# Fitting a minibinder to a Bacteroides glycosyltransferase domain

A protein surface that sets tyrosines and aliphatic side chains beside lysines poses a mixed chemical problem: a binder must cover the nonpolar groups while giving the charges suitable partners. The target here was such a surface, on a glycosyltransferase subfamily 4-like N-terminal domain-containing protein from Bacteroides xylanisolvens, and the binder was a 70-residue minibinder.

Target sequence: MNILFLMKYYSLGGVEMVTNVLASRFLDNGCRVSIVSFIEPSNEILCRKDSRIIYYLLSGFNTSKKNIDQLRNILIEEKIDIVINQWGLPYVPIYVLKKASKGLSLKNIFSSS

Starting binder: PSKEEKARELLSIMSKKGLTKEEGIAAAKKYKDLSPDAIMAAADAFLKAQGITDVDEIEKFIDSVKEATQ

Folding the sequences together gives this model.
Amino acid sequence: MNILFLMKYYSLGGVEMVTNVLASRFLDNGCRVSIVSFIEPSNEILCRKDSRIIYYLLSGFNTSKKNIDQLRNILIEEKIDIVINQWGLPYVPIYVLKKASKGLSLKNIFSSS
Amino acid sequence: PSKEEKARELLSIMSKKGLTKEEGIAAAKKYKDLSPDAIMAAADAFLKAQGITDVDEIEKFIDSVKEATQ
Repeated sequence: MNILFLMKYYSLGGVEMVTNVLASRFLDNGCRVSIVSFIEPSNEILCRKDSRIIYYLLSGFNTSKKNIDQLRNILIEEKIDIVINQWGLPYVPIYVLKKASKGLSLKNIFSSS
Repeated sequence: PSKEEKARELLSIMSKKGLTKEEGIAAAKKYKDLSPDAIMAAADAFLKAQGITDVDEIEKFIDSVKEATQ
């Protein structure tokens, strides 16, 4: 099973640390895990992440075609089955994922409403 | 008015509750001389203010705003 976490930030914070713990548990159970963020990650979280996590950076927190195309390429290349979105009200990840996943067979899970 | 004042004006309009999507799109079109980022920040405020959380509704609204402000 191939899992992608879609995040605004990937920096040292509560949500990011919980994400790293969940990612390691999925990896230990034979899953593949990718983490994608819109904003450049902190050096601290990169040093602390499980080395088996595949990390990608998009091109800023916006709804650009570049972001949509980049995410779509990641979804296809990594054969993503499940996308886990962070909690939040910002529409950007929702819009970008909806466009990027068009015609793909994957499950989209929001962490909360 | 400056672009900063216009951006604050649009945010104020878009943050009102009880607006229709058509009203939100029309407001964005009136301020289409603003940067794409400023317009999208206002679109985000609209979605929050109207309580729109459905992914299909969000997609359609953002597409409509982008089309109206090109």

All structures and outcomes below were computed, so they are predictions of binding and not measurements.

At the start, the binder's helix 3 gathered Met40, Asp44 and Leu47 around the target's Tyr91. Helix 4 lay against target Ile94 and Tyr95, with its acidic residues paired to Lys98 and Lys99. Each round placed mutations in the template, the best design up to that point, and compared the variant with it.

## The binder's N-terminus and helix 2

Round 1 put aspartate in place of Pro1 and valine in place of Ala27, and the variant scored about level with the template. Neither position touched the target steadily before or after, which probably explains the indifference. The template was kept.

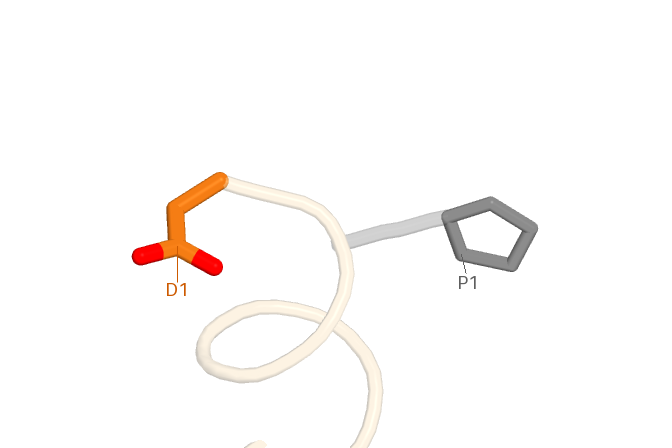
Aspartate in place of Pro1, with no target residue near enough to draw; close-ups show old side chains in gray, new ones in orange and target residues in blue. Only one of the repeated predictions is pictured each time, with dashes for its possible hydrogen bonds; the text counts only contacts that most of the models share.

Round 2 tried serine in place of Pro1, again with no appreciable change in silico. Like the proline and aspartate before it, serine found no lasting partner on the target, and it was not adopted.

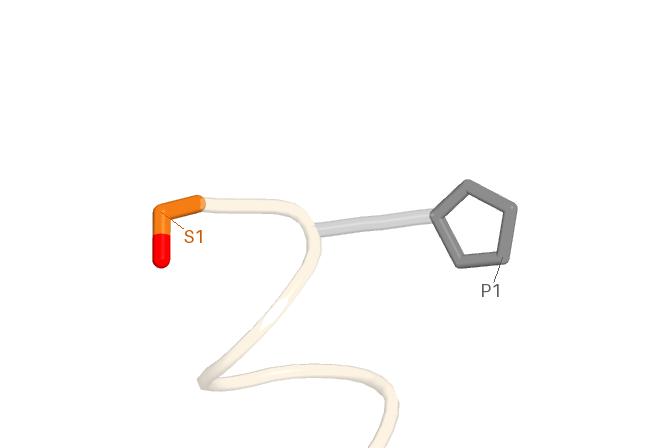
Serine in place of Pro1, with no target residue within drawing range.

## Helices 3 and 4 along the tyrosines and lysines

With leucine in place of Val55 and asparagine in place of Asp63, round 3 scored far below the template. Val55 had rested on the target's Ile94 and Phe110, while Asp63 had hydrogen-bonded to Tyr95 and formed a salt bridge with Lys99. The variant could not be placed reliably, leaving open whether the extra bulk or the missing charge was responsible.

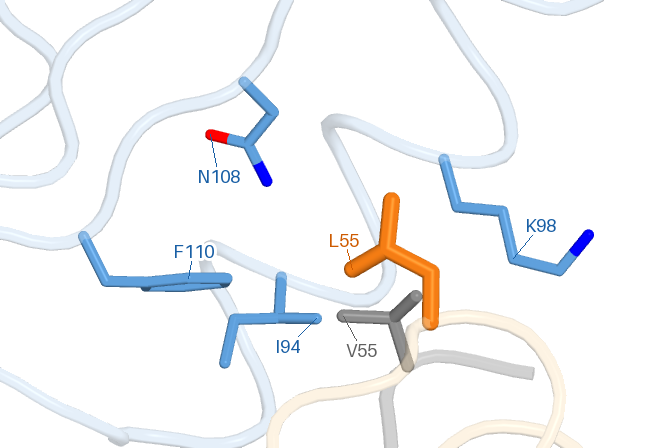
Leucine in place of Val55, near target Ile94, Lys98 and Phe110.

Round 4 combined phenylalanine in place of Met40 with histidine in place of Glu59 and underperformed heavily in silico. Met40 had lain against target Tyr91, and Glu59 had stretched across Tyr95 and Lys98 to pair with Lys99. No dependable pose emerged. A rigid ring may fit poorly where methionine could bend, and histidine cannot supply a negative charge.

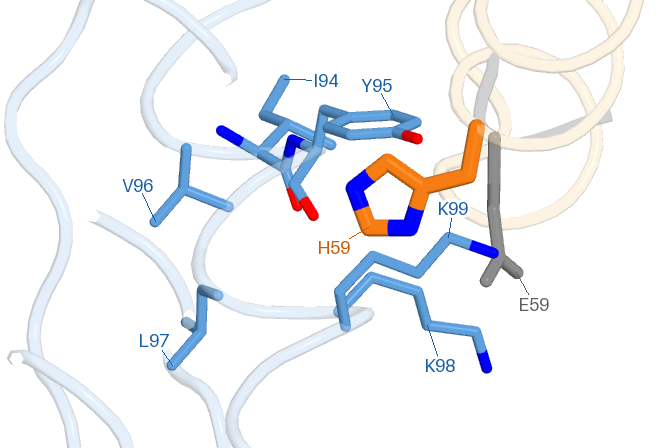
Histidine in place of Glu59, beside target Tyr95, Lys98 and Lys99.

## Helix 3 and its surroundings

Round 5 introduced asparagine in place of Asp37 and glutamate in place of Ala41, and the variant scored far above the template. Neither original residue had held a steady contact. Now Asn37 hydrogen-bonded to the target's Asn62, while Glu41 formed a salt bridge with Lys8 and leaned on Phe61. Binder Met40 also settled against target Asn62, Thr63 and Val92.

Helix 4 gave up some contacts, including the Asp63 salt bridge with Lys99, but the wider grip of helix 3 apparently more than compensated. The two mutations shared the credit and both entered the template.

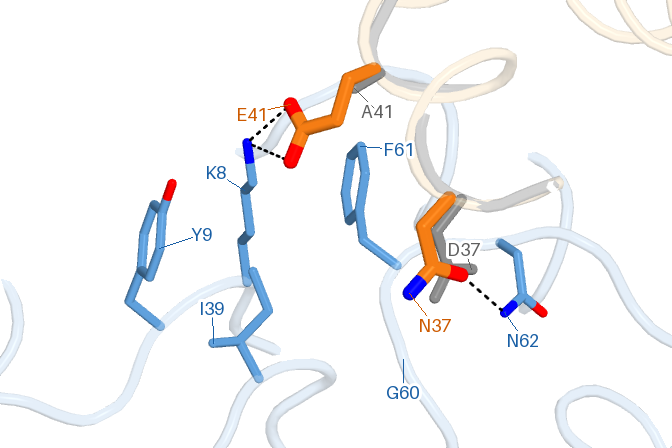
Asparagine in place of Asp37 and glutamate in place of Ala41, with target Lys8, Phe61 and Asn62.

Methionine in place of Asp44, with tryptophan in place of Asp63, left round 6 far below this new template. Asp44 had nestled among target Phe61, Pro90, Tyr91 and Val92 and hydrogen-bonded to the Tyr91 backbone; Asp63 had bonded to Tyr95. The variant had no trustworthy pose, plausibly because both replacements were bulkier and lacked oxygens to accept those bonds.

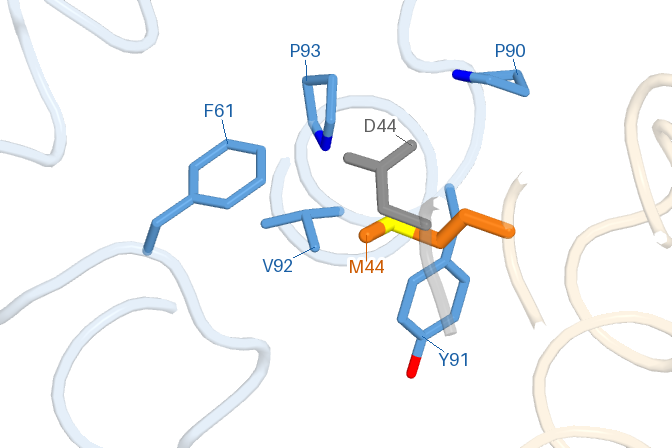
Methionine in place of Asp44, among target Phe61, Pro90, Tyr91 and Val92.

Round 7 made a single mutation, leucine in place of Met40, and underperformed by a wide margin in silico. Where methionine had fitted against the target's Asn62, Thr63 and Val92, leucine only grazed Thr63. The hydrogen bonds from binder Asn37 and Asp44 also disappeared. Since both side chains are hydrophobic, shape was the likelier cause: methionine is unbranched and flexible, whereas leucine forks.

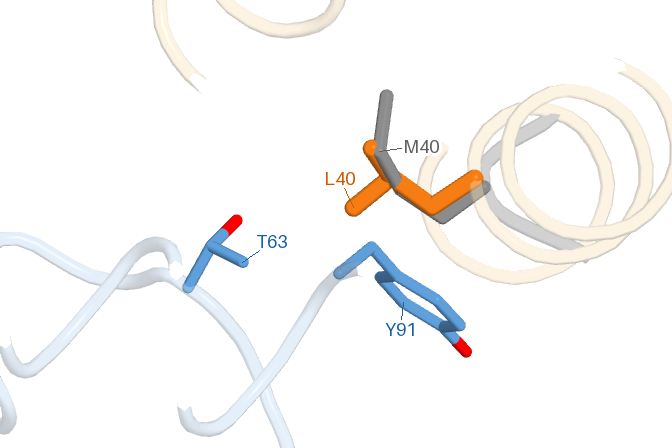
Leucine in place of Met40, with target Thr63 and Tyr91.

In round 8, asparagine in place of Met40 and glycine in place of Glu59 produced another steep fall below the template, with no credible pose. Asparagine is short and polar for methionine's niche. Glycine removed the side chain that paired with target Lys98 and Lys99, and it also tends to destabilize helices. Either change could have contributed.

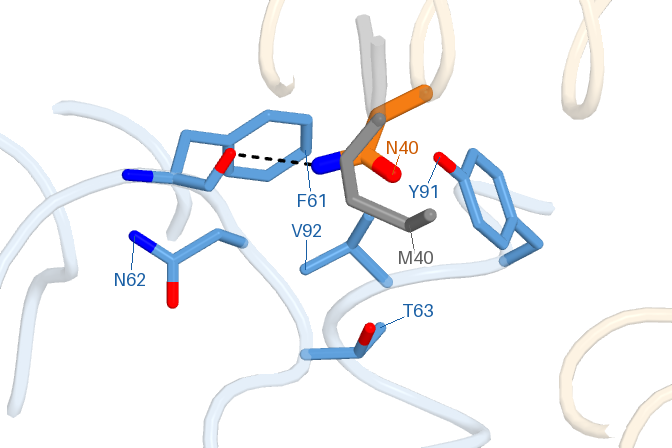
Asparagine in place of Met40, near target Asn62, Thr63 and Val92.

Round 9 paired phenylalanine in place of Met40 with glutamine in place of Glu41 and scored far lower than the template. Phe40 merely brushed target Thr63, Gln41 held neither Lys8 nor Phe61, and binder Asn37 lost its hydrogen bond. Helix 4 regained contacts with target Ile94 and Lys99, which evidently did not offset the loosening of helix 3.

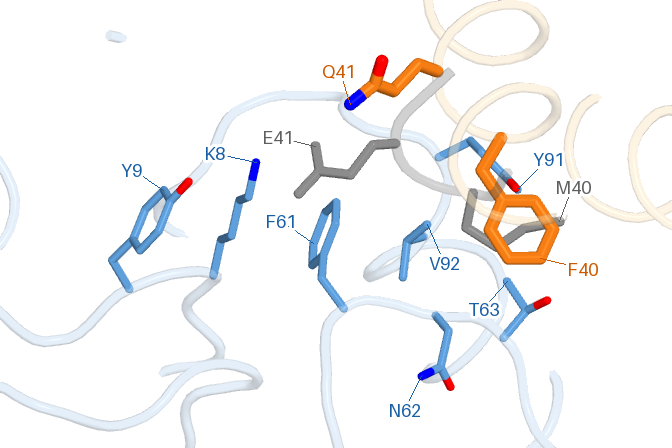
Phenylalanine in place of Met40 and glutamine in place of Glu41, with target Lys8, Phe61 and Thr63.

## Around the target's Tyr91 and Val92

Tyrosine in place of Leu47 and phenylalanine in place of Lys48 underperformed sharply in silico in round 10. Both original side chains had touched the target's Tyr91. Aromatic rings can stack favorably on tyrosine, but these may have crowded it; without a reliable pose, that remained conjecture.

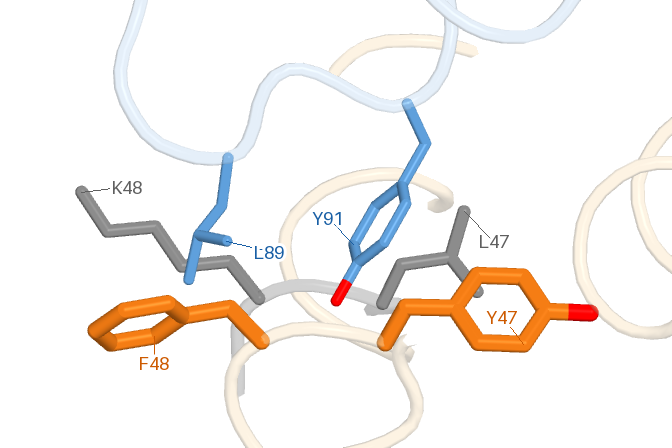
Tyrosine in place of Leu47 and phenylalanine in place of Lys48, near target Leu89 and Tyr91.

Round 11 placed leucine at the site of Glu41 and tyrosine in place of Ile62, and it too scored far below the template. Leucine could not reproduce the salt bridge to target Lys8, and tyrosine may have been too large where isoleucine had met Val92 and Tyr95. The variant's position on the target was uncertain.

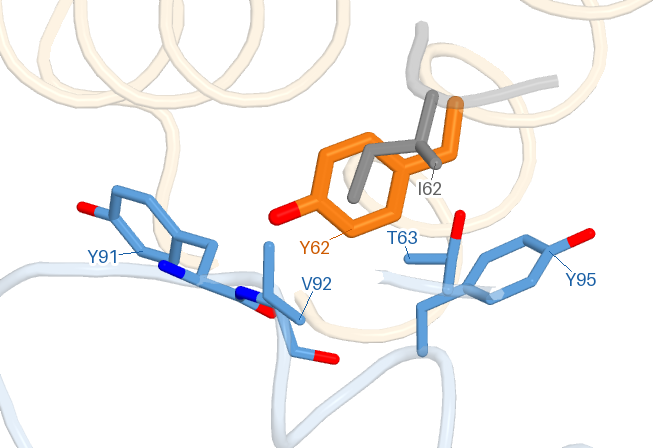
Tyrosine in place of binder Ile62, with target Thr63, Val92 and Tyr95.

For round 12, alanine in place of Glu41 and valine in place of Asp44 gave a variant that greatly underperformed in silico. It found no convincing pose. The mutations removed the carboxylates serving target Lys8 and the Tyr91 backbone, suggesting that nonpolar groups were poor substitutes even among these largely hydrophobic neighbors.

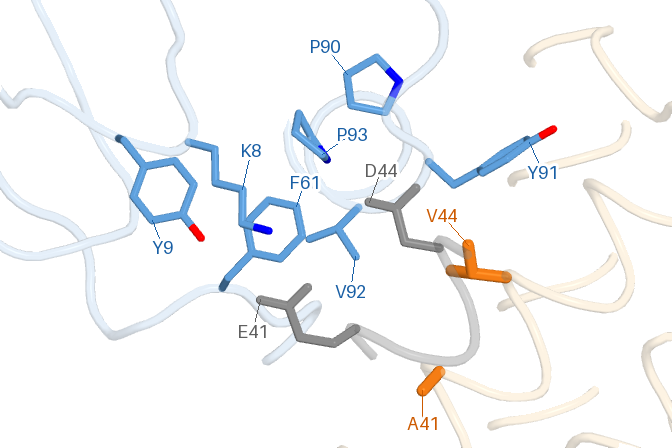
Alanine in place of Glu41 and valine in place of Asp44, near target Lys8, Phe61 and Tyr91.

## Facing the target's loop from Gly60 to Thr63

Round 13 tested asparagine in place of Lys66, which outperformed the template in silico. Lysine had lain against target Thr63 and hydrogen-bonded to both its side chain and backbone; asparagine retained just the side-chain bond. The contacts alone did not explain the gain, although a shorter, neutral residue may be cheaper to immobilize beside a lysine-bearing surface. Asn66 was carried forward.

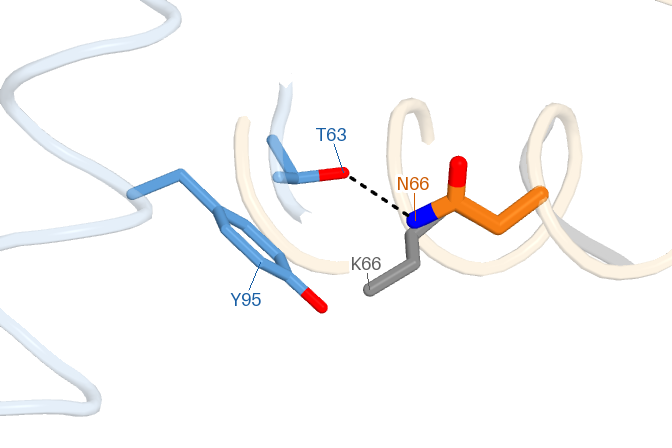
Asparagine in place of Lys66, with target Thr63 and Tyr95.

With arginine in place of Asn37 and lysine in place of Glu41, round 14 landed far below the updated template. Asn37 had touched target Gly60 and bonded to Asn62, while Glu41 had paired with Lys8. No pose was dependable, and repulsion between the new positive charges and Lys8 was a reasonable suspicion.

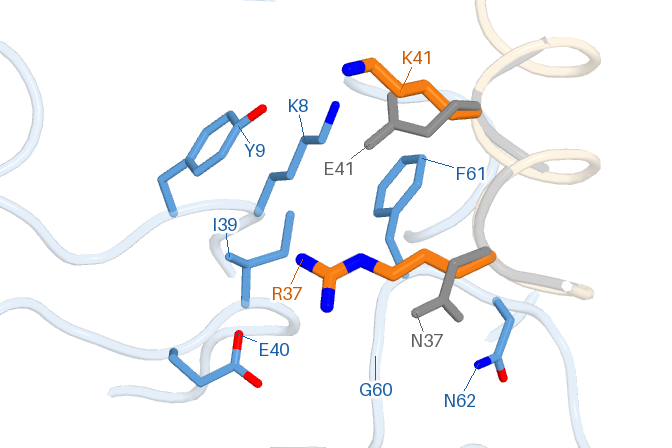
Arginine in place of Asn37 and lysine in place of Glu41, near target Lys8, Gly60 and Asn62.

Round 15 used leucine in place of Met40 and glutamate in place of Asp44, scoring far beneath the template. This time leucine kept methionine's packing partners. The longer Glu44 still bonded to the target's Val92 backbone but lost Phe61 and the Tyr91 backbone bond. Binder Asn37 no longer bonded to Asn62, and Glu41 let go of Lys8 and Phe61. Together with round 7, this suggested that position 40 helped align its neighbors as well as filling space.

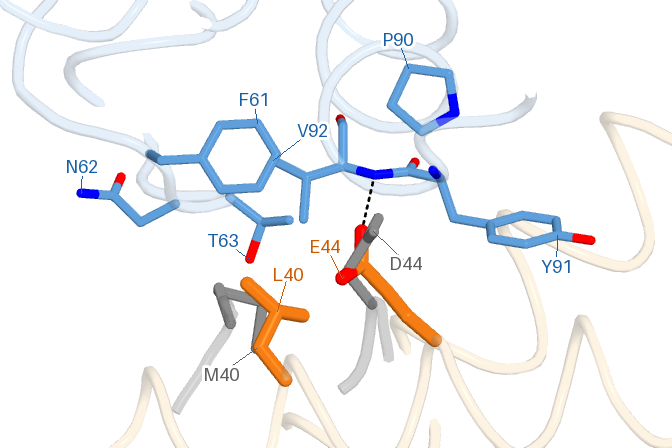
Leucine in place of Met40 and glutamate in place of Asp44, with target Phe61, Asn62, Tyr91 and Val92.

## The flanks of the target's Tyr91 and Tyr95

Asparagine in place of Leu47 and valine in place of Ile62 made round 16 underperform severely in silico. Leu47 had covered target Tyr91, and Ile62 had reached Thr63, Val92 and Tyr95. Both replacements offered less nonpolar surface, perhaps too little, though no firm pose was available to show it.

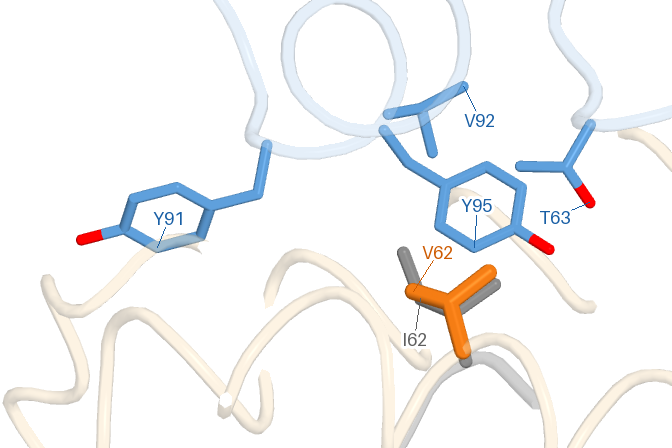
Valine in place of binder Ile62, near target Thr63, Val92 and Tyr95.

Round 17 put methionine in place of both Leu47 and Ile52, and the variant scored above the template. Met47 continued to lie against the target's Tyr91. In the binder's loop, Ile52 had scarcely reached that tyrosine, whereas Met52 made a backbone hydrogen bond with it. Flexible side chains may have let the loop settle closer, but neither mutation was tested alone. Both joined the template.

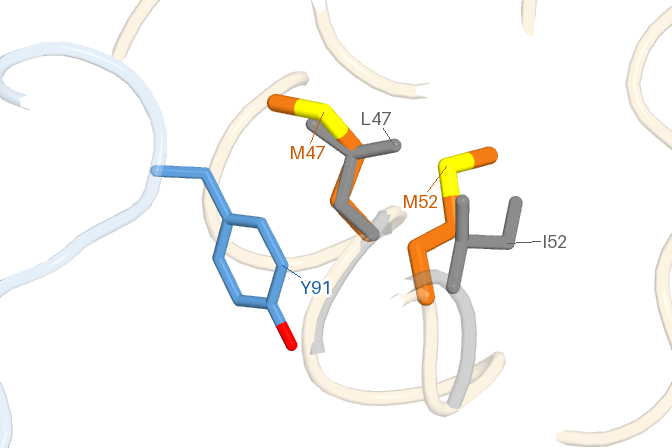
Methionine in place of Leu47 and of Ile52, around target Tyr91.

Round 18 substituted glutamine in place of both Glu41 and Glu59 and scored below the template. Gln41 still touched target Phe61, and Gln59 still touched Tyr95 and Lys98, but their salt bridges to Lys8, Lys98 and Lys99 were gone. Because glutamine closely matches glutamate in shape, the result pointed to the value of negative charge at one or both positions.

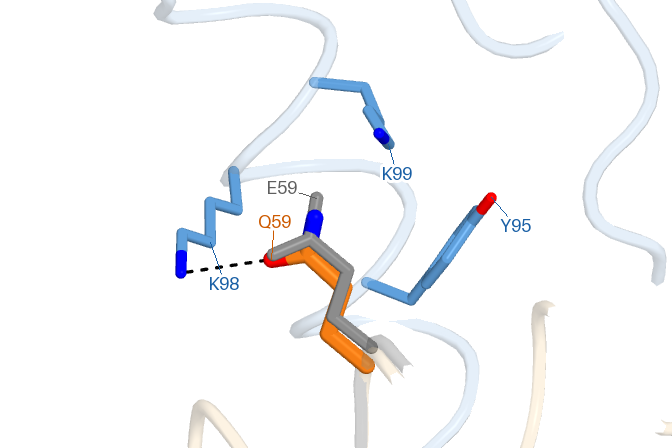
Glutamine in place of Glu59, with target Tyr95, Lys98 and Lys99.

## The whole interface

The best design was the template from round 17, carrying Asn37, Glu41, Met47, Met52 and Asn66. It far outperformed the starting binder in silico, with a confidently predicted interface.

Final binder: PSKEEKARELLSIMSKKGLTKEEGIAAAKKYKDLSPNAIMEAADAFMKAQGMTDVDEIEKFIDSVNEATQ

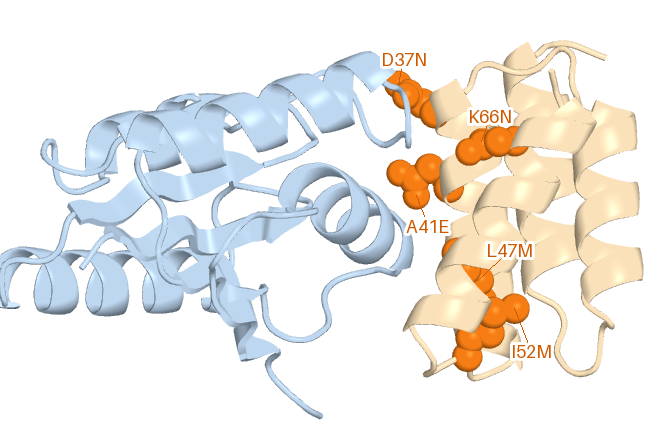
The final complex, with the target in pale blue, the binder in pale orange and side chains that differ from the start as orange spheres.

On helix 3, the predictions favored an amide at position 37 for the target's Asn62, flexible methionine at 40, glutamate at 41 for Lys8, and a short aspartate at 44 for the backbone of Tyr91 and Val92. Methionines at binder positions 47 and 52 suited the edge of Tyr91.

On helix 4, the favored design kept aliphatic Val55, Ile58 and Ile62 against the target's Ile94, Tyr91 and Tyr95, respectively. Acidic Asp56 and Glu59 served the target lysines, Asp63 bonded to Tyr95, and neutral Asn66 bonded to Thr63.

The predictions disfavored replacing Met40, removing or reversing the charges facing the lysines, and inserting large aromatic rings into the contact surface. Most of those warnings came from paired mutations, and only leucine at position 40 was shown to be costly on its own.